At the heart of the site we are looking at sits an isoleucine, a greasy side chain on a helix, with several binder residues gathered around it. It belongs to our target, the DNA-binding transcriptional regulator Cro from Gammaproteobacteria, and our binder is a nanobody. Every structure and ranking here comes from prediction, with nothing measured at the bench.

Here is the target: MLKAIVVSYFRSKRNFAKVLGISPQAVGQWRDVIPEKSALLIEKITNGSLKYSPELYRKYHTENSQHNNTD

And here is the starting nanobody: EVQLLESGGGEVQPGGSLRLSCAASGFTISDYNMSWYRQAPGKQREWVSVILEQGFIFYAESVKGRFTISRDNAKNTLYLQMSSLRAEDTAVYYCVRFETLFTLFGGLDTLYWGQGTLVTVKP

Backbone model:
Amino acid sequence: MLKAIVVSYFRSKRNFAKVLGISPQAVGQWRDVIPEKSALLIEKITNGSLKYSPELYRKYHTENSQHNNTD
Amino acid sequence: EVQLLESGGGEVQPGGSLRLSCAASGFTISDYNMSWYRQAPGKQREWVSVILEQGFIFYAESVKGRFTISRDNAKNTLYLQMSSLRAEDTAVYYCVRFETLFTLFGGLDTLYWGQGTLVTVKP
Repeated sequence: MLKAIVVSYFRSKRNFAKVLGISPQAVGQWRDVIPEKSALLIEKITNGSLKYSPELYRKYHTENSQHNNTD
Repeated sequence: EVQLLESGGGEVQPGGSLRLSCAASGFTISDYNMSWYRQAPGKQREWVSVILEQGFIFYAESVKGRFTISRDNAKNTLYLQMSSLRAEDTAVYYCVRFETLFTLFGGLDTLYWGQGTLVTVKP
């Protein structure tokens, strides 16, 4: 889930930070993708209007040296 | 000092309507995130709806289109308007104040709960 999309959905960084119960500065320190746990919570409350995108988080579930599946 | 008192529960026919109320005291309702939870007999507590301090409103998929959350800041009261009620809506309904989405879904013991009001949808 891209940070820019979620901030736009909640109309400001301040509003989005408040929804999660964290500071706007903490949101500002995040890169382009919000934390996976936060993305899952936001998808849950929006009934999928904002989608958790598993491909953005795939690195947490992939081995370091391999990127292709064996046939 | 923080108190939440639900009312408006009762027995209703399938397809019927009820309006639940939650009178808040010890805090200003518009300054906090508020939610409704429910617990059916023998089930775990289930999230129903939320109204955030900023005014954003969200519903669980099972009630979306049938239930409407609202608040009246002048009366310091949270409402849940229920319509098209079904047997699976039979539950004790709880008014909840919460701090963050992480506490709402992750830490039920850290929430401020009302006493609950029973809604029974008769077959």

We number each chain sequentially, without an antibody numbering scheme. That isoleucine is Cro's I45, and the nanobody meets it with W47 from the framework, F58 from CDR2, and L101 and F105 from CDR3. Each step mutates the best design so far and is compared with it.

## Step 1: T100W

We begin in CDR3 with T100W, replacing a threonine that rests against Cro's L20 and G21. The variant ranks lower, so we keep the threonine. The prediction cannot place this nanobody reliably; perhaps tryptophan is too bulky for the spot where Cro's helix ends.

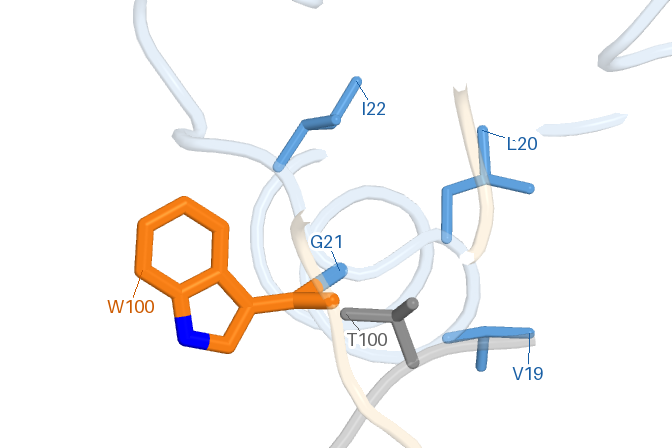
T100W near Cro's V19, L20, G21 and I22, with the old side chain in gray, the new one in orange and the target's residues in blue. Each close-up shows one of several predicted models, with close polar atoms joined by dashes; only those that persist from model to model count as bonds in the text.

## Step 2: T100N

Now take the same threonine, beside Cro's L20 and G21, and make T100N. This ranks higher and becomes the best design so far. Asparagine keeps both contacts, and the neighboring binder residue L101 now reaches Cro's I42. A compact polar side chain may suit the backbone around that glycine and help the loop settle.

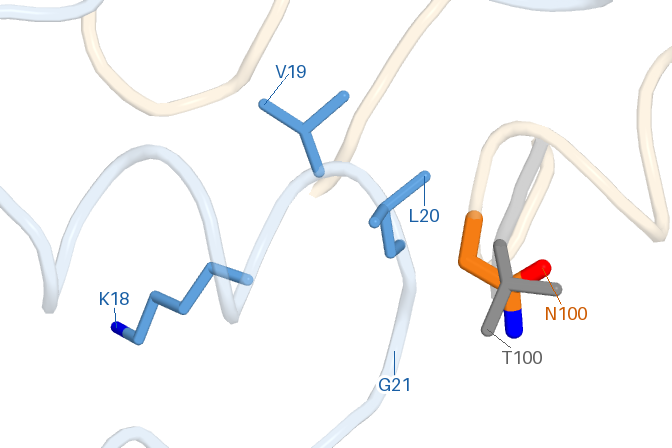
T100N beside Cro's K18, V19, L20 and G21.

## Step 3: F105L

Further along CDR3, F105L replaces a ring lying against Cro's L41 and K44. The design ranks far lower, and F105 stays. No dependable pose emerges. Leucine is hydrophobic too, so we might infer that this helix face calls for the reach and flat surface of a ring.

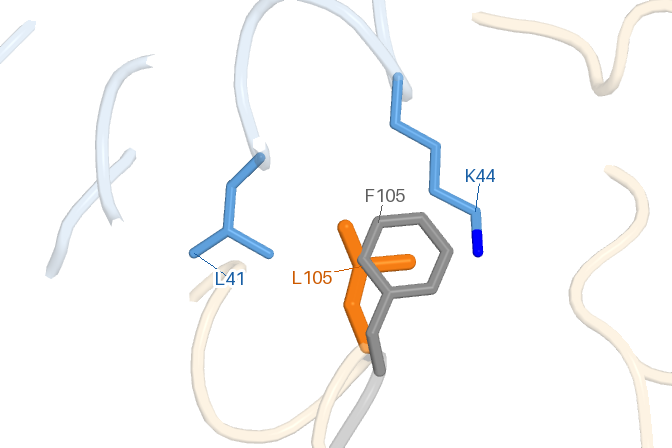
F105L with Cro's L41 and K44.

## Step 4: L101I+G107N

L101I+G107N changes two CDR3 residues. L101 makes a backbone-to-backbone hydrogen bond with Cro's V19 and nestles among V19, L20, L41, I42 and I45, while the binder's G107 has no lasting contact. Together they rank higher, and we carry both forward.

Isoleucine keeps everything except Cro's I45, and N107 finds no steady partner. Elsewhere, the binder's E61 gains a hydrogen bond to Cro's N47, its Y59 loses one, and its L52 slips off Cro's V19. We cannot credit either mutation alone.

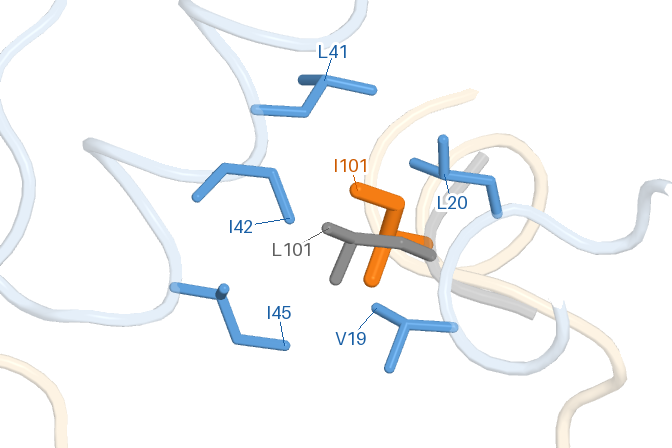
L101I among Cro's V19, L20, L41, I42 and I45.

## Step 5: F56Y

Over in CDR2, F56Y adds a hydroxyl to a ring touching Cro's F10, R11 and N15. It ranks far lower and is set aside. Tyrosine hydrogen-bonds to Cro's N15 and the backbone of F10, but of its packing partners only F10 remains. New hydrogen bonds may not repay lost packing and the cost of stripping water from a hydroxyl.

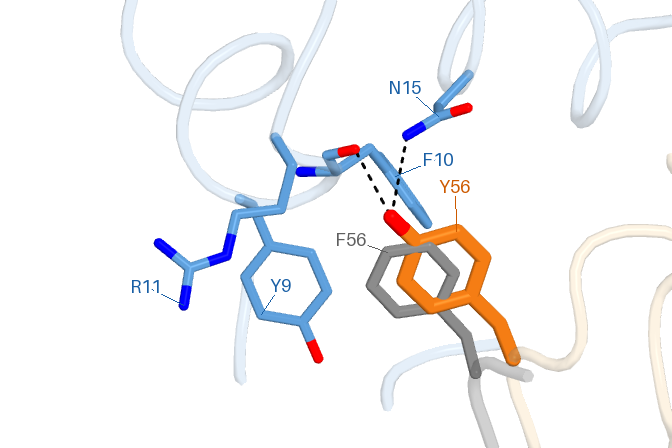
F56Y near Cro's Y9, F10, R11 and N15.

## Step 6: F58R+F105Y

F58R+F105Y involves both loops. F58 sits against Cro's Y9, F10, I45 and T46, and F105 against Cro's L41, K44 and I45. The pair ranks far lower, so both phenylalanines remain. We have no trustworthy pose to inspect. Putting a charge into a largely hydrophobic patch could be costly, though the added hydroxyl may also contribute.

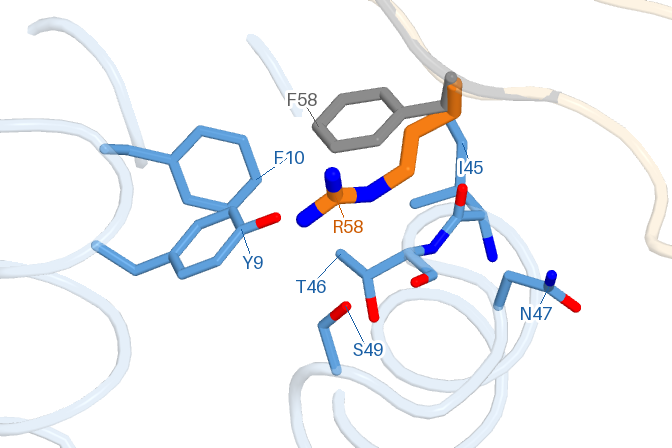
F58R laid onto the earlier design's pose, near Cro's Y9, F10, I45 and T46.

## Step 7: N100E+F105M

With N100E+F105M, we change the asparagine beside Cro's L20 and G21 and the ring over Cro's L41, K44 and I45. The result ranks far lower, and neither mutation is kept. The binder's placement is uncertain, and the cause could be the new charge, the flexible methionine in place of a ring, or both.

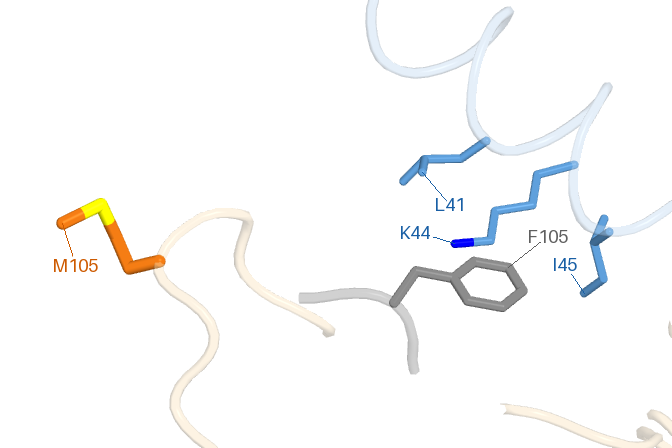
F105M laid onto the earlier design's pose, beside Cro's L41, K44 and I45.

## Step 8: N100F

N100F alters only the asparagine at Cro's L20 and G21. This one ranks far lower, leaving N100 in place. As with tryptophan, no convincing pose appears, which suggests that this edge accommodates aromatic rings poorly.

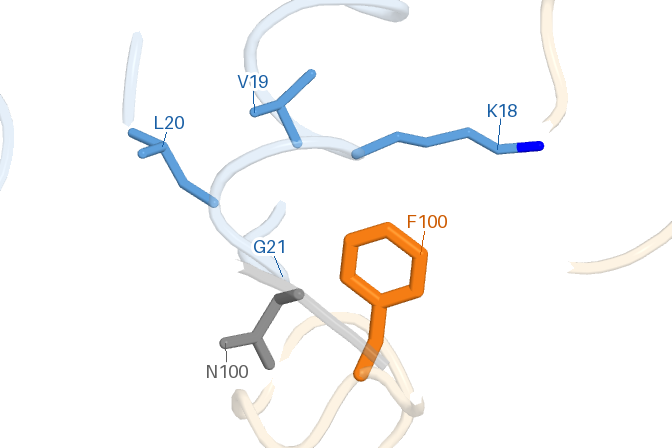
N100F laid onto the earlier design's pose, with Cro's K18, V19, L20 and G21.

## Step 9: F105V

F105V puts a short, branched side chain where the ring covers Cro's L41, K44 and I45. It ranks far lower, and we discard it. The complex cannot be modelled with confidence. Valine, like leucine, probably covers too little of this helix.

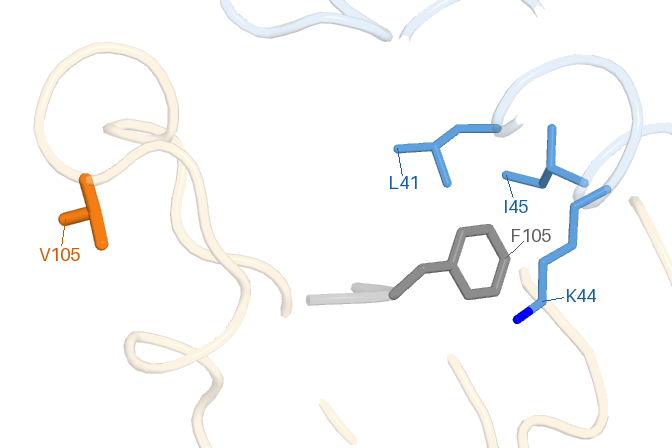
F105V laid onto the earlier design's pose, facing Cro's L41, K44 and I45.

## Step 10: V50Y

Back in CDR2, V50Y enlarges a valine that touches Cro's I45. The variant ranks far lower, so valine stays. There is no reliable pose, but with so many side chains already around I45, crowding is a reasonable guess.

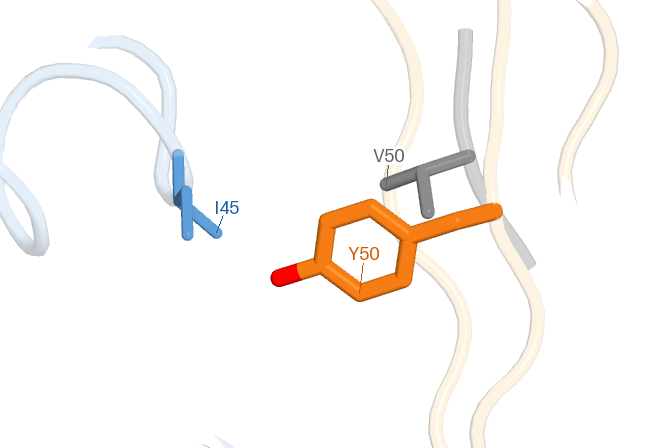
V50Y next to Cro's I45.

## Step 11: F58L+I101V

F58L+I101V trims two hydrophobic residues. F58 contacts Cro's Y9, F10, I45 and T46, while I101 contacts Cro's V19, L20, L41 and I42 and bonds to the V19 backbone. This combination ranks far lower and is dropped. The prediction settles on no clear arrangement. Smaller side chains may leave the core underfilled, although we cannot separate their effects.

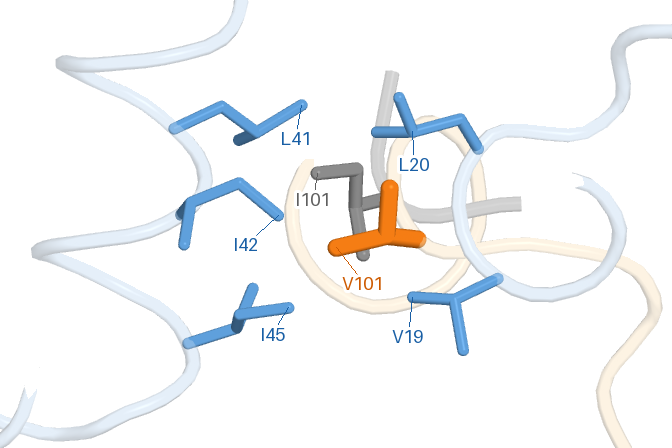
I101V among Cro's V19, L20, L41, I42 and I45.

## Step 12: E53Y

E53Y replaces the CDR2 glutamate that forms a salt bridge with Cro's K18. The design ranks lower, and we keep E53. Tyrosine still leans on the lysine, but that contact apparently does not make up for the lost pairing of charges.

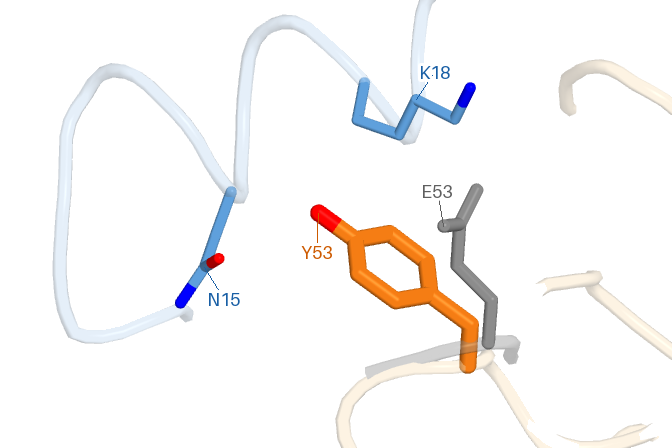
E53Y with Cro's N15 and K18.

## Step 13: L52F

Next door, L52F replaces a leucine that only grazes Cro's F10 and V19. It ranks higher, giving us a new best design so far.

The ring spans Cro's V19 and I45, plausibly filling space between two helices. The binder's I101 regains contact with I45 as its V50 loses it, and the backbones of its Y59 and E61 gain hydrogen bonds to Cro's N47.

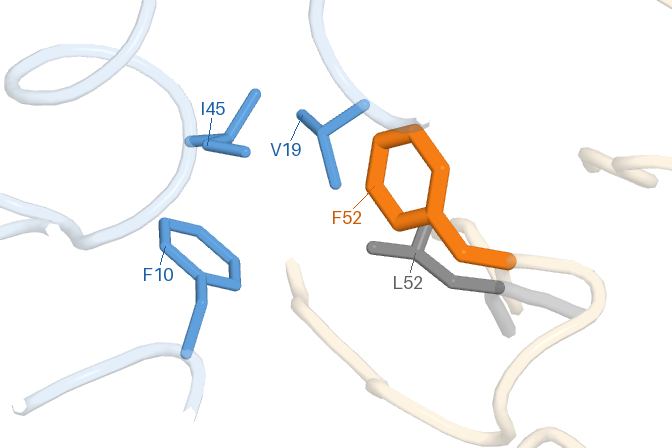
L52F near Cro's F10, V19 and I45.

## Step 14: F56V+F102H

Consider F56V+F102H. F56 now touches Cro's F10 and N15, and F102, in CDR3, lies against Cro's L20, K37, S38 and L41. The pair ranks far lower and is not kept. Valine makes no steady contact, while histidine hydrogen-bonds to Cro's S38 and packs only against L41. Lost packing at either position could explain the drop.

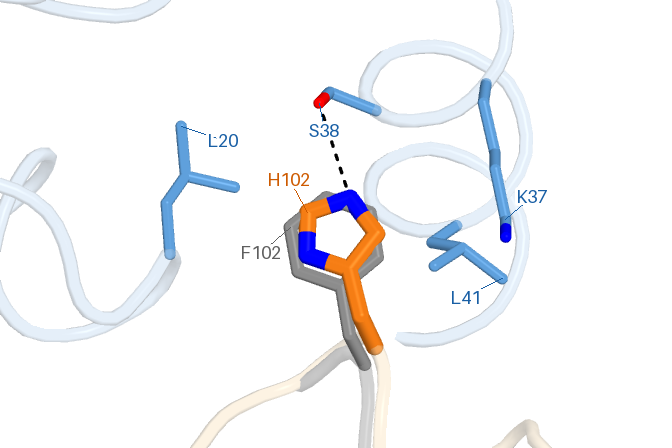
F102H beside Cro's L20, K37, S38 and L41.

## Step 15: Y59M+I101L

Y59M+I101L changes two residues that hydrogen-bond through their backbones, Y59 to Cro's N47 and I101 to Cro's V19. I101 also sits among Cro's V19, L20, L41, I42 and I45. The variant ranks about level, so the best design so far stands. All these contacts survive, presumably because backbone bonds can tolerate a change of side chain and leucine fills much the same space as isoleucine.

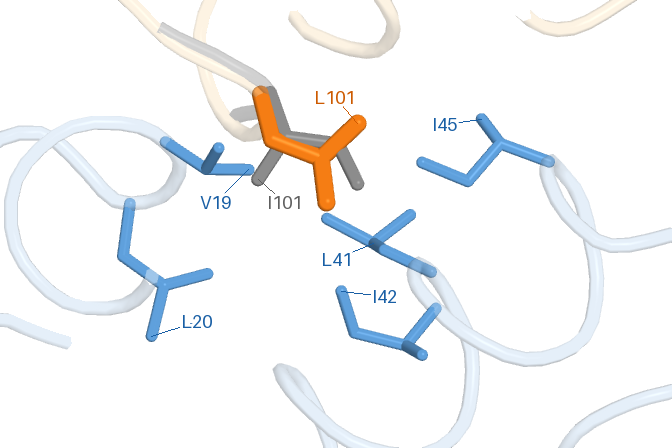
I101L among Cro's V19, L20, L41, I42 and I45.

## Step 16: F58T

F58T puts a small polar residue where the ring meets Cro's Y9, F10, I45 and T46. It ranks far lower, and F58 stays. Threonine touches Cro's I45 and hydrogen-bonds to its backbone, but loses the other partners, probably because it is too short to span the patch.

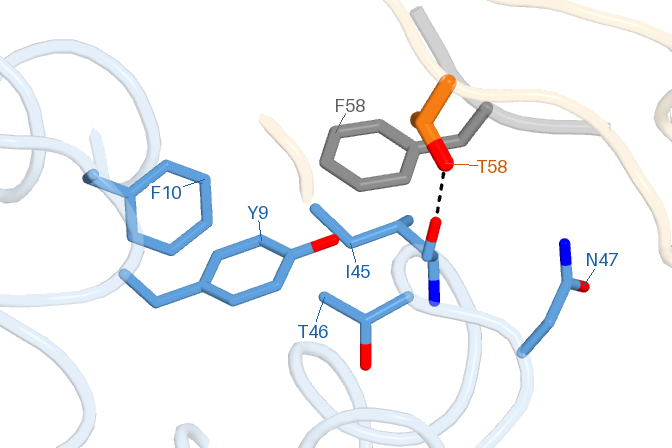
F58T near Cro's Y9, F10, I45, T46 and N47.

## Step 17: F58Y

F58Y adds just a hydroxyl to that same ring at Cro's Y9, F10, I45 and T46. The design ranks far lower, so we retain phenylalanine. Tyrosine touches the same residues; elsewhere, the binder's E61 loses its backbone bond to Cro's N47 and its V50 regains Cro's I45. These contacts do not explain so large a drop, though a poorly accommodated hydroxyl might.

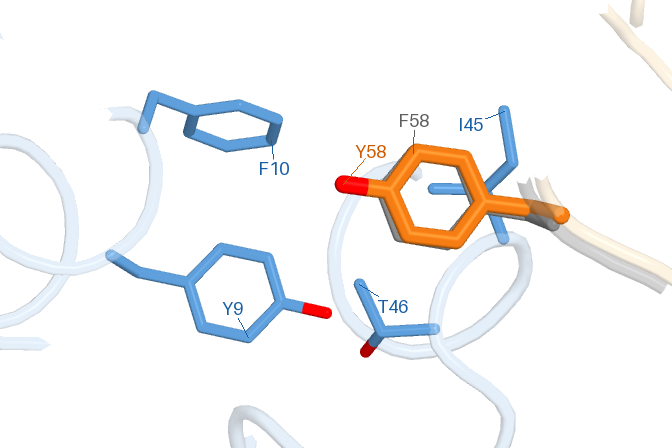
F58Y with Cro's Y9, F10, I45 and T46.

## What Cro asks of a binder

The best design overall carries L52F+T100N+L101I+G107N. It ranks far higher than the start, and its interface is predicted with moderate confidence.

Here is its sequence: EVQLLESGGGEVQPGGSLRLSCAASGFTISDYNMSWYRQAPGKQREWVSVIFEQGFIFYAESVKGRFTISRDNAKNTLYLQMSSLRAEDTAVYYCVRFENIFTLFGNLDTLYWGQGTLVTVKP

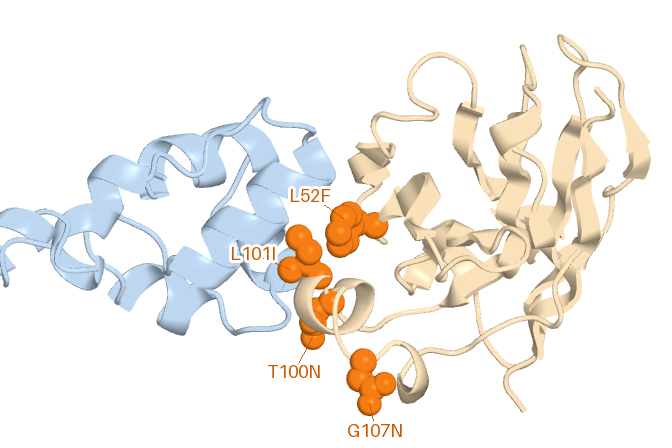
The whole final complex, with Cro in pale blue, the nanobody in pale orange and the side chains that differ from the start as orange spheres.

So what do we take away? The predictions favor broad hydrophobic coverage of Cro's helices around I45. On the binder, that means phenylalanine at 58 against Cro's Y9 and F10, at 105 over Cro's L41 and K44, at 52 between Cro's V19 and I45, and at 56 beside Cro's F10. The binder's F102 also packs widely, although it is never changed alone. At 101, either isoleucine or leucine appears to serve, with the backbone bonded to Cro's V19.

Around that core, the predictions favor polar residues: a compact asparagine at 100, and a glutamate at 53 to pair with Cro's K18. They disfavor aromatic bulk at 50 and 100, smaller side chains at 58 and 105, and tyrosine at 56 or 58. For predicted binding to this surface, keep the well-fitted rings, and be wary of trading their packing for an extra hydrogen bond.